A binder for this site has to cover exposed hydrophobic side chains while accommodating the charges scattered around them. The target is a NACHT-NTPase and P-loop NTPases N-terminal domain-containing protein from Tuber. Its helical face presents Phe21, Leu22, Val26, Val85 and Leu92 among acidic Asp25, Asp82 and Asp89 and basic Lys10, Arg14 and Arg78.

The target sequence is: MPKQKPSSAKALYRAAASARFLAEDVRAALLICPQLPHVDEIIRGVDEIGGVLDGVLGGLRDGSEKEGLEREVVERCRRTLDAVVGVVDLFLEEEVEGY

The starting nanobody is: QVQLQESGGGLVMTGGSLRLSCAVSGRPLGRLDIAWFRQAPGKEREFVSGMRWSDGSTYSADSVKDRFTISRDKTKNTVYLQMNSLKPEDTAVYYCAALYNLLGRGYTSEDRFAYWGQGTQVTVSS

A model of the two together, with the target as the first chain:
């Protein structure tokens, strides 16, 4: 299956923005996962990722960032957030009844 | 890790119908919103229709809500876009996209969607 490959600064910006929004949503979900071990440490890690992504987004808007390095940073941040989503999803299913 | 693959695009006459498919894999779908976007030549990508997988609730752009219907087949992990009464202005590349919707909020901005298929071309001729 061919990979989705960003070919422009616009595609990189979208990838960074979606990752930044995911970090916000993951952070909010962590606050309602009372049974999740080490949740405070996980939240701090998510906040650190948010800061990194804020920096990337700021640089892309003013043209100061180098796209190749930033693409790798964004991809790593997204993979880490996806892993946190997997953990949160397990605990949200255990805690959520109904809608 | 979520993977999306569109199919069903093609050439169709004005007034005709097409059904697009989006096969979703890589993770369980229960926390996903799945949506269709489209991009016509020279225009920005725009939201078409979306669905929250868990309860099947749907939302569509006003411009298509009377003609397009989004649906799912839970046994095939597939989302469909049924497009009726097609017009030349519906000509575009159609993209399937997904996001984790952990909090039950509805989103229509492409910037929220982290996972994208490669697109399928729909061409509506007069």
């Amino acid at each position: 299956m061919p990979k989705q490959k960003p070919s422009s600064a616009k595609a990189l910006y979208r990838a960074a923005a979606s990752a930044r929004f995911l970090a916000e949503d993951v952070r909010a979900a962590l606050l309602i996962c009372p049974q999740l071990p080490h949740v405070d440490e996980i939240i701090r890690g998510v906040d650190e990722i948010g800061g990194v992504l804020d920096g990337v987004l700021g640089g892309l808007r003013d043209g100061s960032e180098k796209e190749g390095l930033e693409r790798e940073v964004v991809e790593r941040c997204r993979r880490t957030l996806d892993a946190v989503v997997g953990v949160v999803d397990l605990f949200l299913e255990e805690e959520v009844e109904g809608y | 890790q979520v993977q999306l693959q569109e199919s069903g695009g093609g050439l169709v006459m004005t007034g005709g119908s097409l059904r697009l498919s989006c096969a979703v894999s890589g993770r369980p779908l229960g926390r996903l919103d799945i949506a269709w976007f489209r991009q016509a030549p020279g225009k920005e990508r725009e939201f078409v229709s979306g669905m929250r997988w868990s309860d099947g609730s749907t939302y569509s752009a006003d411009s298509v809500k009377d003609r397009f219907t989004i649906s799912r087949d839970k046994t095939k992990n597939t989302v469909y876009l049924q497009m009726n009464s097609l017009k030349p202005e519906d000509t575009a590349v159609y993209y399937c996209a997904a996001l984790y919707n952990l909090l039950g909020r509805g989103y229509t901005s492409e910037d929220r969607f982290a996972y994208w298929g490669q697109g399928t071309q729909v061409t509506v001729s007069s």

Numbering runs sequentially along each chain rather than following an antibody scheme. All structures and effects on binding described here are computed, not measured.

The starting nanobody engages mostly through CDR3, with further contacts from CDR1 and the framework. Each mutant carries one change and is compared with the template, meaning the best design so far, which is initially the starting sequence. Changed residues always belong to the nanobody.

Changing arginine 31 to glutamate in CDR1 is predicted to be very harmful. Arg31 lies against target Asp89 and Leu92 and forms a salt bridge with the aspartate. The mutant has no reliable docking, plausibly because an attractive pair becomes two repelling carboxylates.

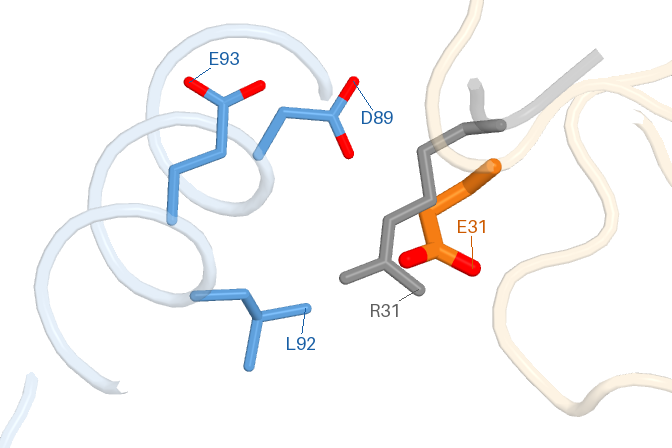
Arginine 31 to glutamate near target Asp89, Leu92 and Glu93, with the old side chain gray, the new one orange and target residues blue. Dashes in these pictures mark polar contacts in a single prediction; the description keeps to bonds found in a majority of the models.

With leucine 103 changed to valine, the nanobody is predicted to bind worse. This CDR3 leucine rests on target Asp25, Ala28 and Ala29. Valine is shorter and may not reach a surface formed largely by small alanines, although the mutant's placement is too uncertain to show this.

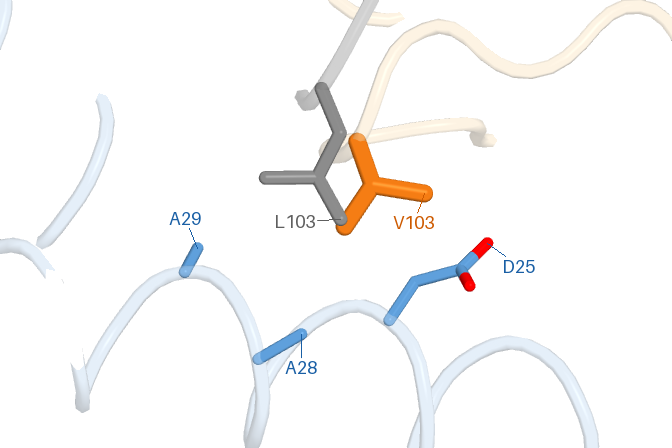
Leucine 103 to valine, with target Asp25, Ala28 and Ala29.

Arginine 31 to histidine is predicted to diminish binding, and no dependable arrangement emerges. Histidine is shorter than arginine and mostly uncharged at neutral pH, so it is probably a poor replacement in the salt bridge with target Asp89.

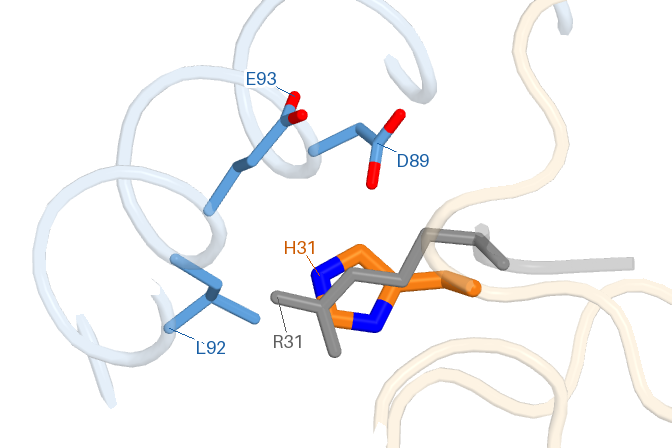
Arginine 31 to histidine beside target Asp89, Leu92 and Glu93.

Changing leucine 102 to tyrosine in CDR3 is predicted to destabilize the complex. Leu102 sits among target Val26, Ala29, Val85 and Leu92, a nonpolar patch well suited to an aliphatic side chain. The mutant's position is unresolved, but a rigid ring with a polar tip may fit that patch badly.

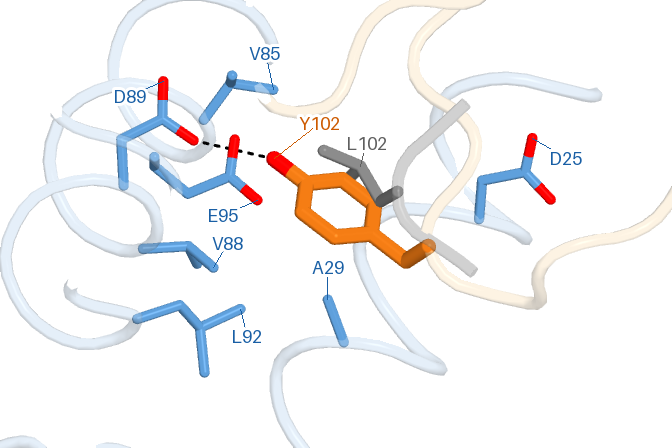
Leucine 102 to tyrosine, with nearby target residues including Ala29, Val85 and Leu92.

Leucine 103 to glycine is predicted to diminish binding sharply. Glycine has no side chain to lay against target Asp25, Ala28 and Ala29, and it makes the backbone more flexible. Either could explain why this mutant finds no convincing fit.

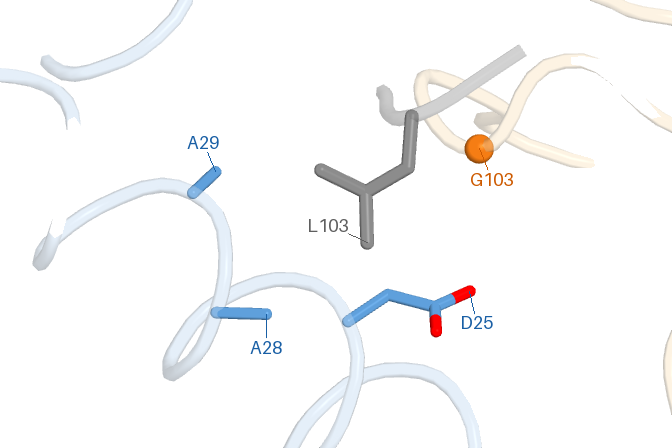
Leucine 103 to glycine, with the mutant laid onto the earlier design's pose beside target Asp25, Ala28 and Ala29.

The mutant changing arginine 112 to tyrosine is predicted to bind worse. In CDR3, Arg112 both leans on target Phe21 and pairs with Asp25. Tyrosine could in principle pack against the ring, but it cannot supply the charge, and the resulting complex is poorly defined.

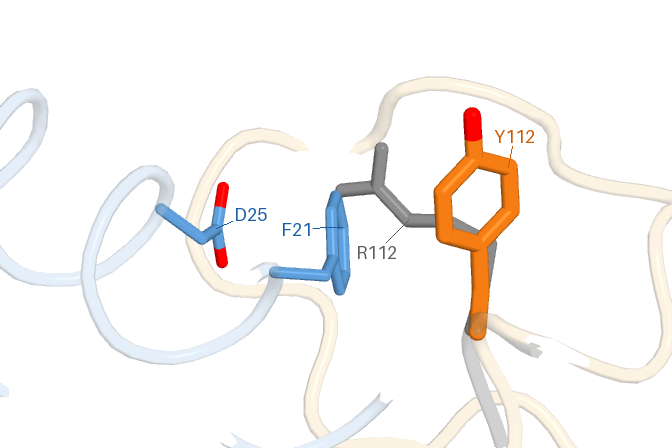
Arginine 112 to tyrosine near target Phe21 and Asp25.

Proline 28 to threonine in CDR1 is predicted to be helpful. The proline makes no consistent contact, whereas Thr28 rests against target Asp89. The nanobody also shifts, bringing its Tyr100 onto target Leu22. The benefit may come from the new contacts or from releasing proline's constraint on the loop. This mutant becomes the template.

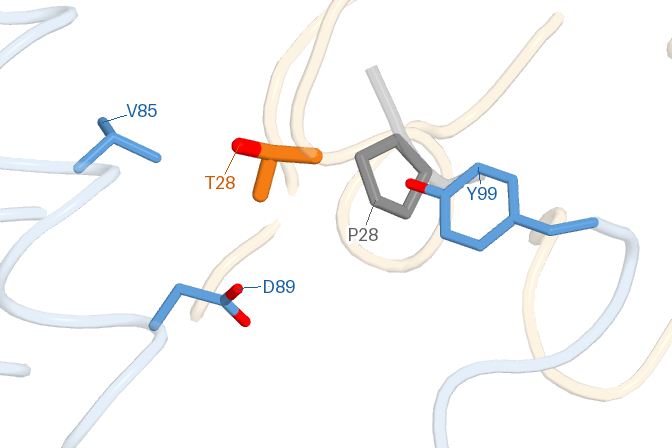
Proline 28 to threonine, with target Val85, Asp89 and Tyr99.

Changing tyrosine 100 to phenylalanine in CDR3 is predicted to be harmful. Tyr100 touches target Leu22 and Val85, while Phe100 keeps only Val85. A salt bridge from framework Glu44 to target Lys10 returns, but does not compensate. The hydroxyl has no identified hydrogen bond to the target in this template, so the lost reach to Leu22 is the more evident explanation.

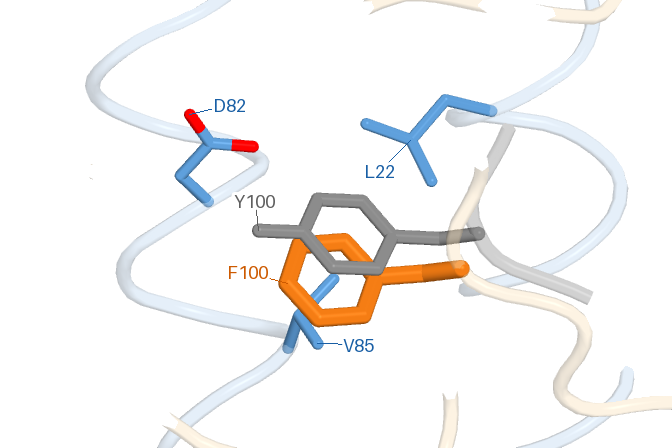
Tyrosine 100 to phenylalanine among target Leu22, Asp82 and Val85.

Tyrosine 107 to glutamate, also in CDR3, is predicted to destabilize the complex severely. Tyr107 forms a hydrogen bond with target Asp25. Glutamate would exchange that donor for a negative charge near another carboxylate, a likely reason the mutant cannot be placed with confidence.

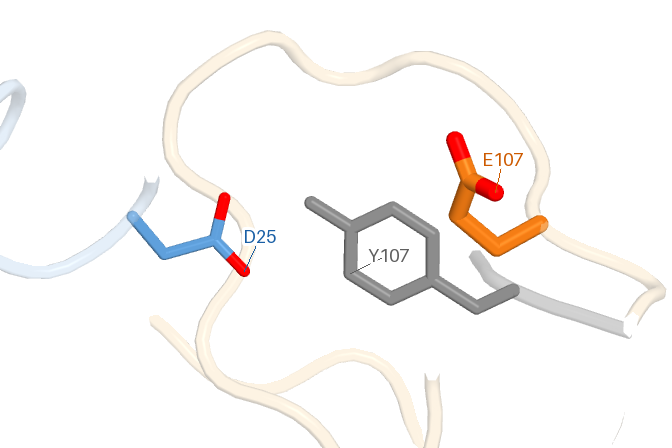
Tyrosine 107 to glutamate near target Asp25.

With arginine 31 changed to asparagine, the nanobody is predicted to bind much worse, and its docking becomes uncertain. Asparagine can donate hydrogen bonds, but it is short and neutral. Polarity alone appears insufficient to replace the ion pair with target Asp89 and the packing against Leu92.

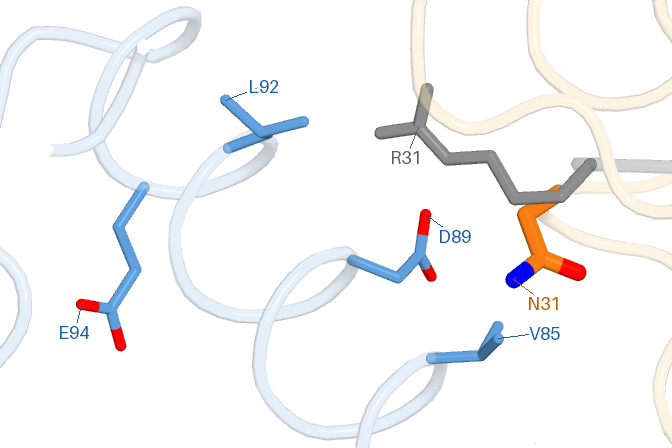
Arginine 31 to asparagine, with target Val85, Asp89, Leu92 and Glu94.

Arginine 52 to lysine in CDR2 is predicted to diminish binding. Neither side chain touches the target consistently, yet nanobody Thr28 loses target Asp89 and nanobody Tyr100 loses target Leu22. Arg52 may support the neighboring loops indirectly, but the contacts do not reveal how.

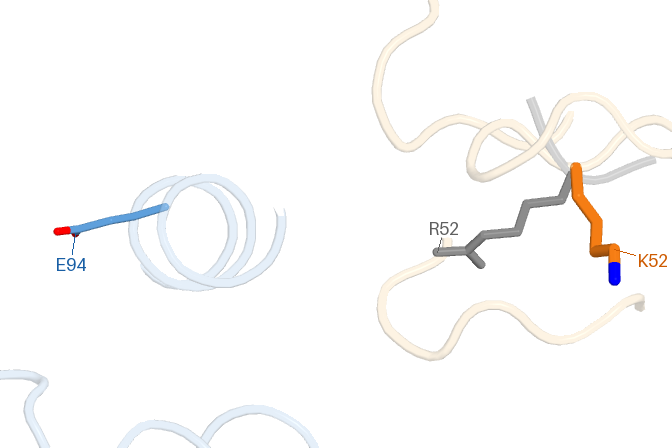
Arginine 52 to lysine, with target Glu94.

Changing leucine 103 to isoleucine is predicted to be very harmful, leaving no trustworthy model of the complex. The two residues have the same size and similar hydrophobicity, which suggests that shape matters against target Asp25, Ala28 and Ala29. Like valine, isoleucine branches next to the backbone and may disturb the loop. Why it fares so poorly is not clear from the contacts.

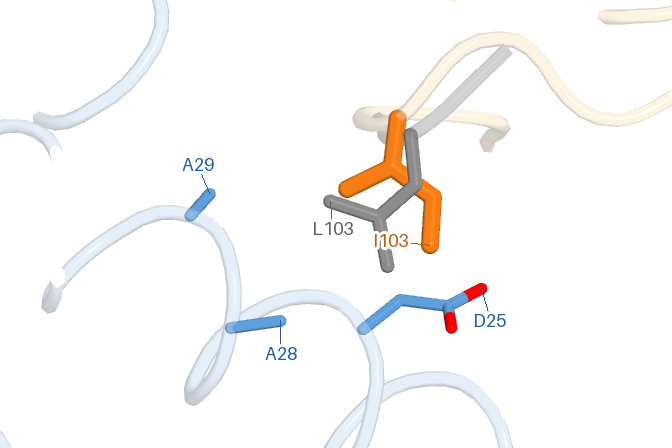
Leucine 103 to isoleucine beside target Asp25, Ala28 and Ala29.

Arginine 31 to glycine is predicted to diminish binding greatly. It removes both the charge facing target Asp89 and the chain lying on Leu92, and no settled arrangement remains. Since neutral replacements suffer as well as glutamate, arginine seems to contribute something beyond merely avoiding repulsion.

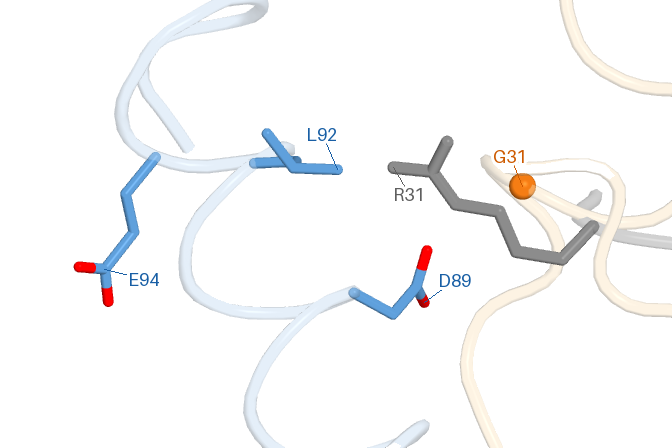
Arginine 31 to glycine, with target Asp89, Leu92 and Glu94.

Changing alanine 114 to phenylalanine in CDR3 is predicted to boost binding greatly. In the template, Ala114 only grazes target Ser18 and Arg78. Phe114 nestles against Ser18, Ala19, Leu22 and Arg78, with a backbone hydrogen bond to Arg78, so the ring probably fills space that alanine leaves empty.

The nanobody also repositions. Its Tyr100 and the backbone of its Gln1 form hydrogen bonds with target Asp82, and its Glu44 pairs with target Lys10, while Thr28 leaves target Asp89. The template now carries Thr28 and Phe114.

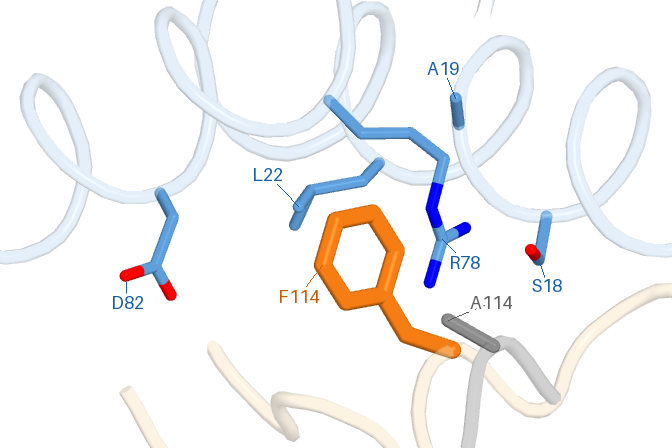
Alanine 114 to phenylalanine among target Ser18, Ala19, Leu22, Arg78 and Asp82.

Phenylalanine 114 to methionine is predicted to be harmless, with no clear gain either. Met114 keeps the packing on target Leu22 and Arg78 and the backbone hydrogen bond, but gives up Ser18 and Ala19. Nanobody Thr28 regains target Asp89 as Gln1 loses target Asp82. Nonpolar bulk seems to matter more here than aromaticity. The template keeps Phe114.

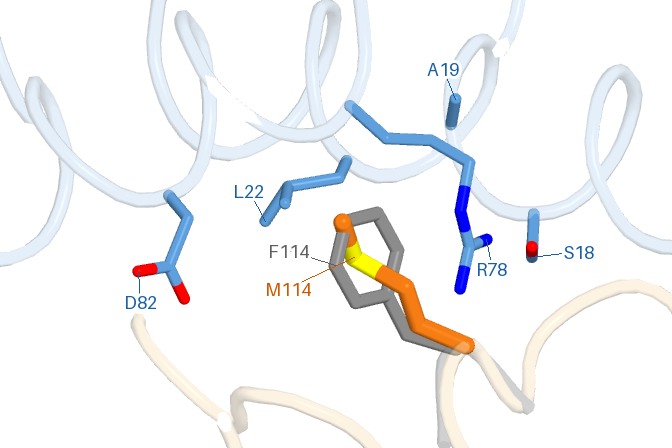
Phenylalanine 114 to methionine, with target Ser18, Ala19, Leu22, Arg78 and Asp82.

With tyrosine 100 changed to tryptophan, the nanobody is predicted to bind about as well. Trp100 retains target Leu22 and Val85 and reaches Asp89, but lacks tyrosine's hydrogen bond to Asp82. Nanobody Leu102 and Leu103 pick up target Leu92 and Ala29, respectively, while nanobody Glu44 and Asp111 lose target Lys10 and Ala17. These exchanges appear to balance, and Tyr100 stays. Unlike phenylalanine, both tolerated rings reach Leu22.

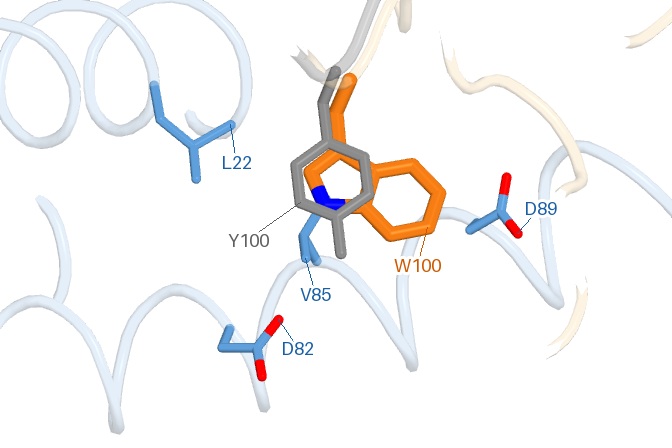
Tyrosine 100 to tryptophan near target Leu22, Asp82, Val85 and Asp89.

Arginine 112 to leucine is predicted to destabilize the complex greatly. Leu112 still touches target Phe21 and adds a backbone hydrogen bond to Ser18, but the nanobody moves. Its Gln1 and Tyr100 lose their hydrogen bonds to target Asp82, and Glu44 separates from target Lys10. New contacts from nanobody Thr28, Leu102 and Leu103 to target Asp89, Asp25 and Ala29, respectively, do not make up for this.

Arg112 has no steady salt bridge in this template, so a broken ion pair cannot simply be blamed. Given the tyrosine result too, a long positive side chain may help orient the loop near target Asp25.

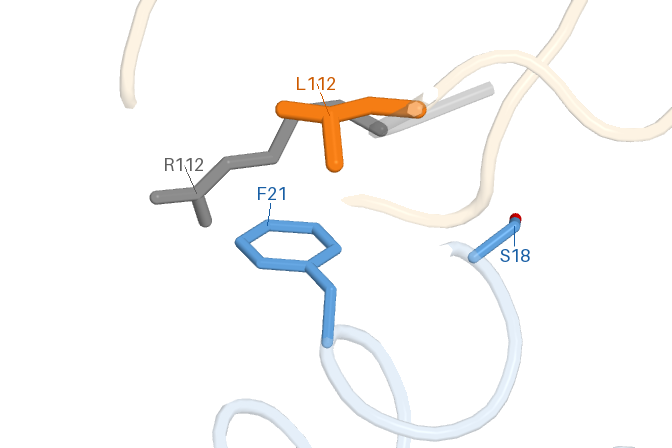
Arginine 112 to leucine beside target Ser18 and Phe21.

Changing phenylalanine 114 to aspartate is predicted to be severely harmful, and the docking becomes unreliable. Nearby target Arg78 might seem to invite an acid, but the ring also covers Ala19 and Leu22. A short carboxylate would probably lose that packing and pay a price for shedding water.

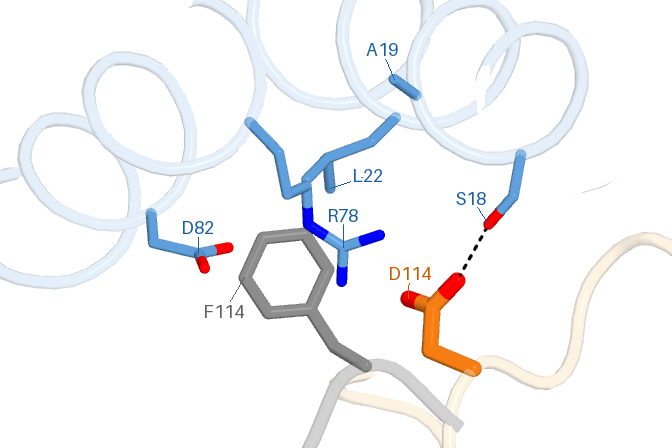
Phenylalanine 114 to aspartate, with target Ser18, Ala19, Leu22, Arg78 and Asp82.

Leucine 99 to glutamate in CDR3 is predicted to stabilize the complex. Leu99 has no lasting target contact, whereas Glu99 forms a salt bridge with target Arg78. As the nanobody shifts, its Arg112 pairs with target Asp25 again, Thr28 returns to target Asp89, and Phe114 trades target Ser18 for Ala15. The hydrogen bonds from nanobody Gln1 and Tyr100 to target Asp82 disappear. An acid probably suits this position because it can reach Arg78 without replacing a residue that packs on the target. This mutant becomes the template.

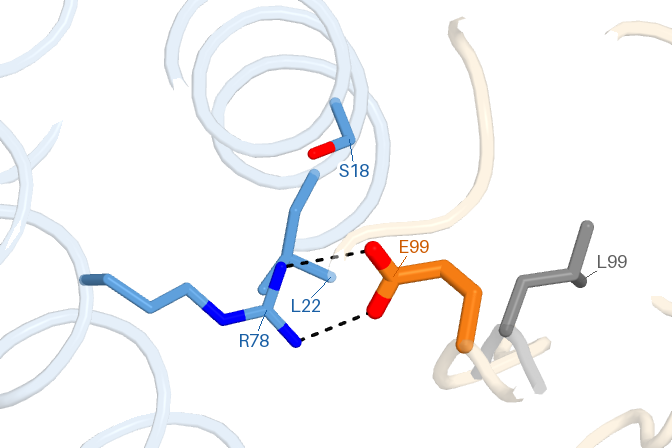
Leucine 99 to glutamate near target Ser18, Leu22 and Arg78.

The best design overall combines proline 28 to threonine, alanine 114 to phenylalanine and leucine 99 to glutamate. It is predicted to bind far better than the starting nanobody, with a confidently modelled interface.

Its sequence is: QVQLQESGGGLVMTGGSLRLSCAVSGRTLGRLDIAWFRQAPGKEREFVSGMRWSDGSTYSADSVKDRFTISRDKTKNTVYLQMNSLKPEDTAVYYCAAEYNLLGRGYTSEDRFFYWGQGTQVTVSS

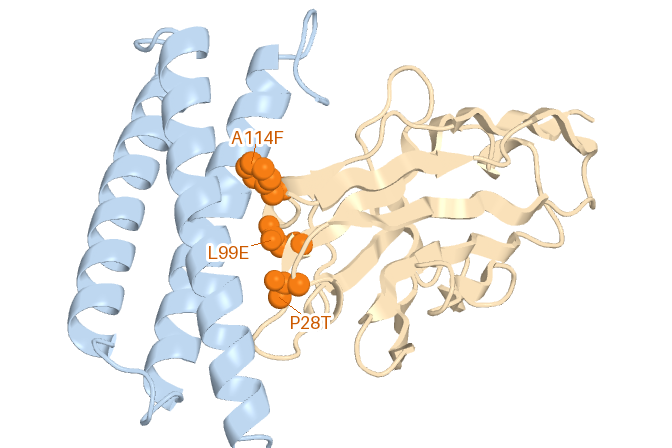
The whole final complex, with the target pale blue, the nanobody pale orange and side chains that differ from the start as orange spheres.

For this target, the predictions favor nonpolar packing bordered by matched charges. On the nanobody, that means leucine at 102 against target Val26, Ala29 and Val85, and leucine specifically at 103 against target Asp25 and Ala28. Position 100 suits tyrosine or tryptophan spanning target Leu22 and Val85. Position 114 suits a large nonpolar residue, phenylalanine or methionine, beside target Arg78.

Around that packing, the predictions favor nanobody Arg31 and Thr28 at target Asp89, Arg112 and Tyr107 at target Asp25, and Glu99 at target Arg78. Arg52 is worth keeping despite its lack of direct contact. The final model also pairs nanobody Arg105, Glu110 and Tyr115 with target Asp25, Arg14 and Asp82, respectively, though no mutant tests those positions.

The changes to avoid, by these predictions, are acids at nanobody positions 31, 107 and 114, neutral replacements for Arg31 or Arg112, phenylalanine at 100, tyrosine at 102, and glycine or beta-branched residues at 103.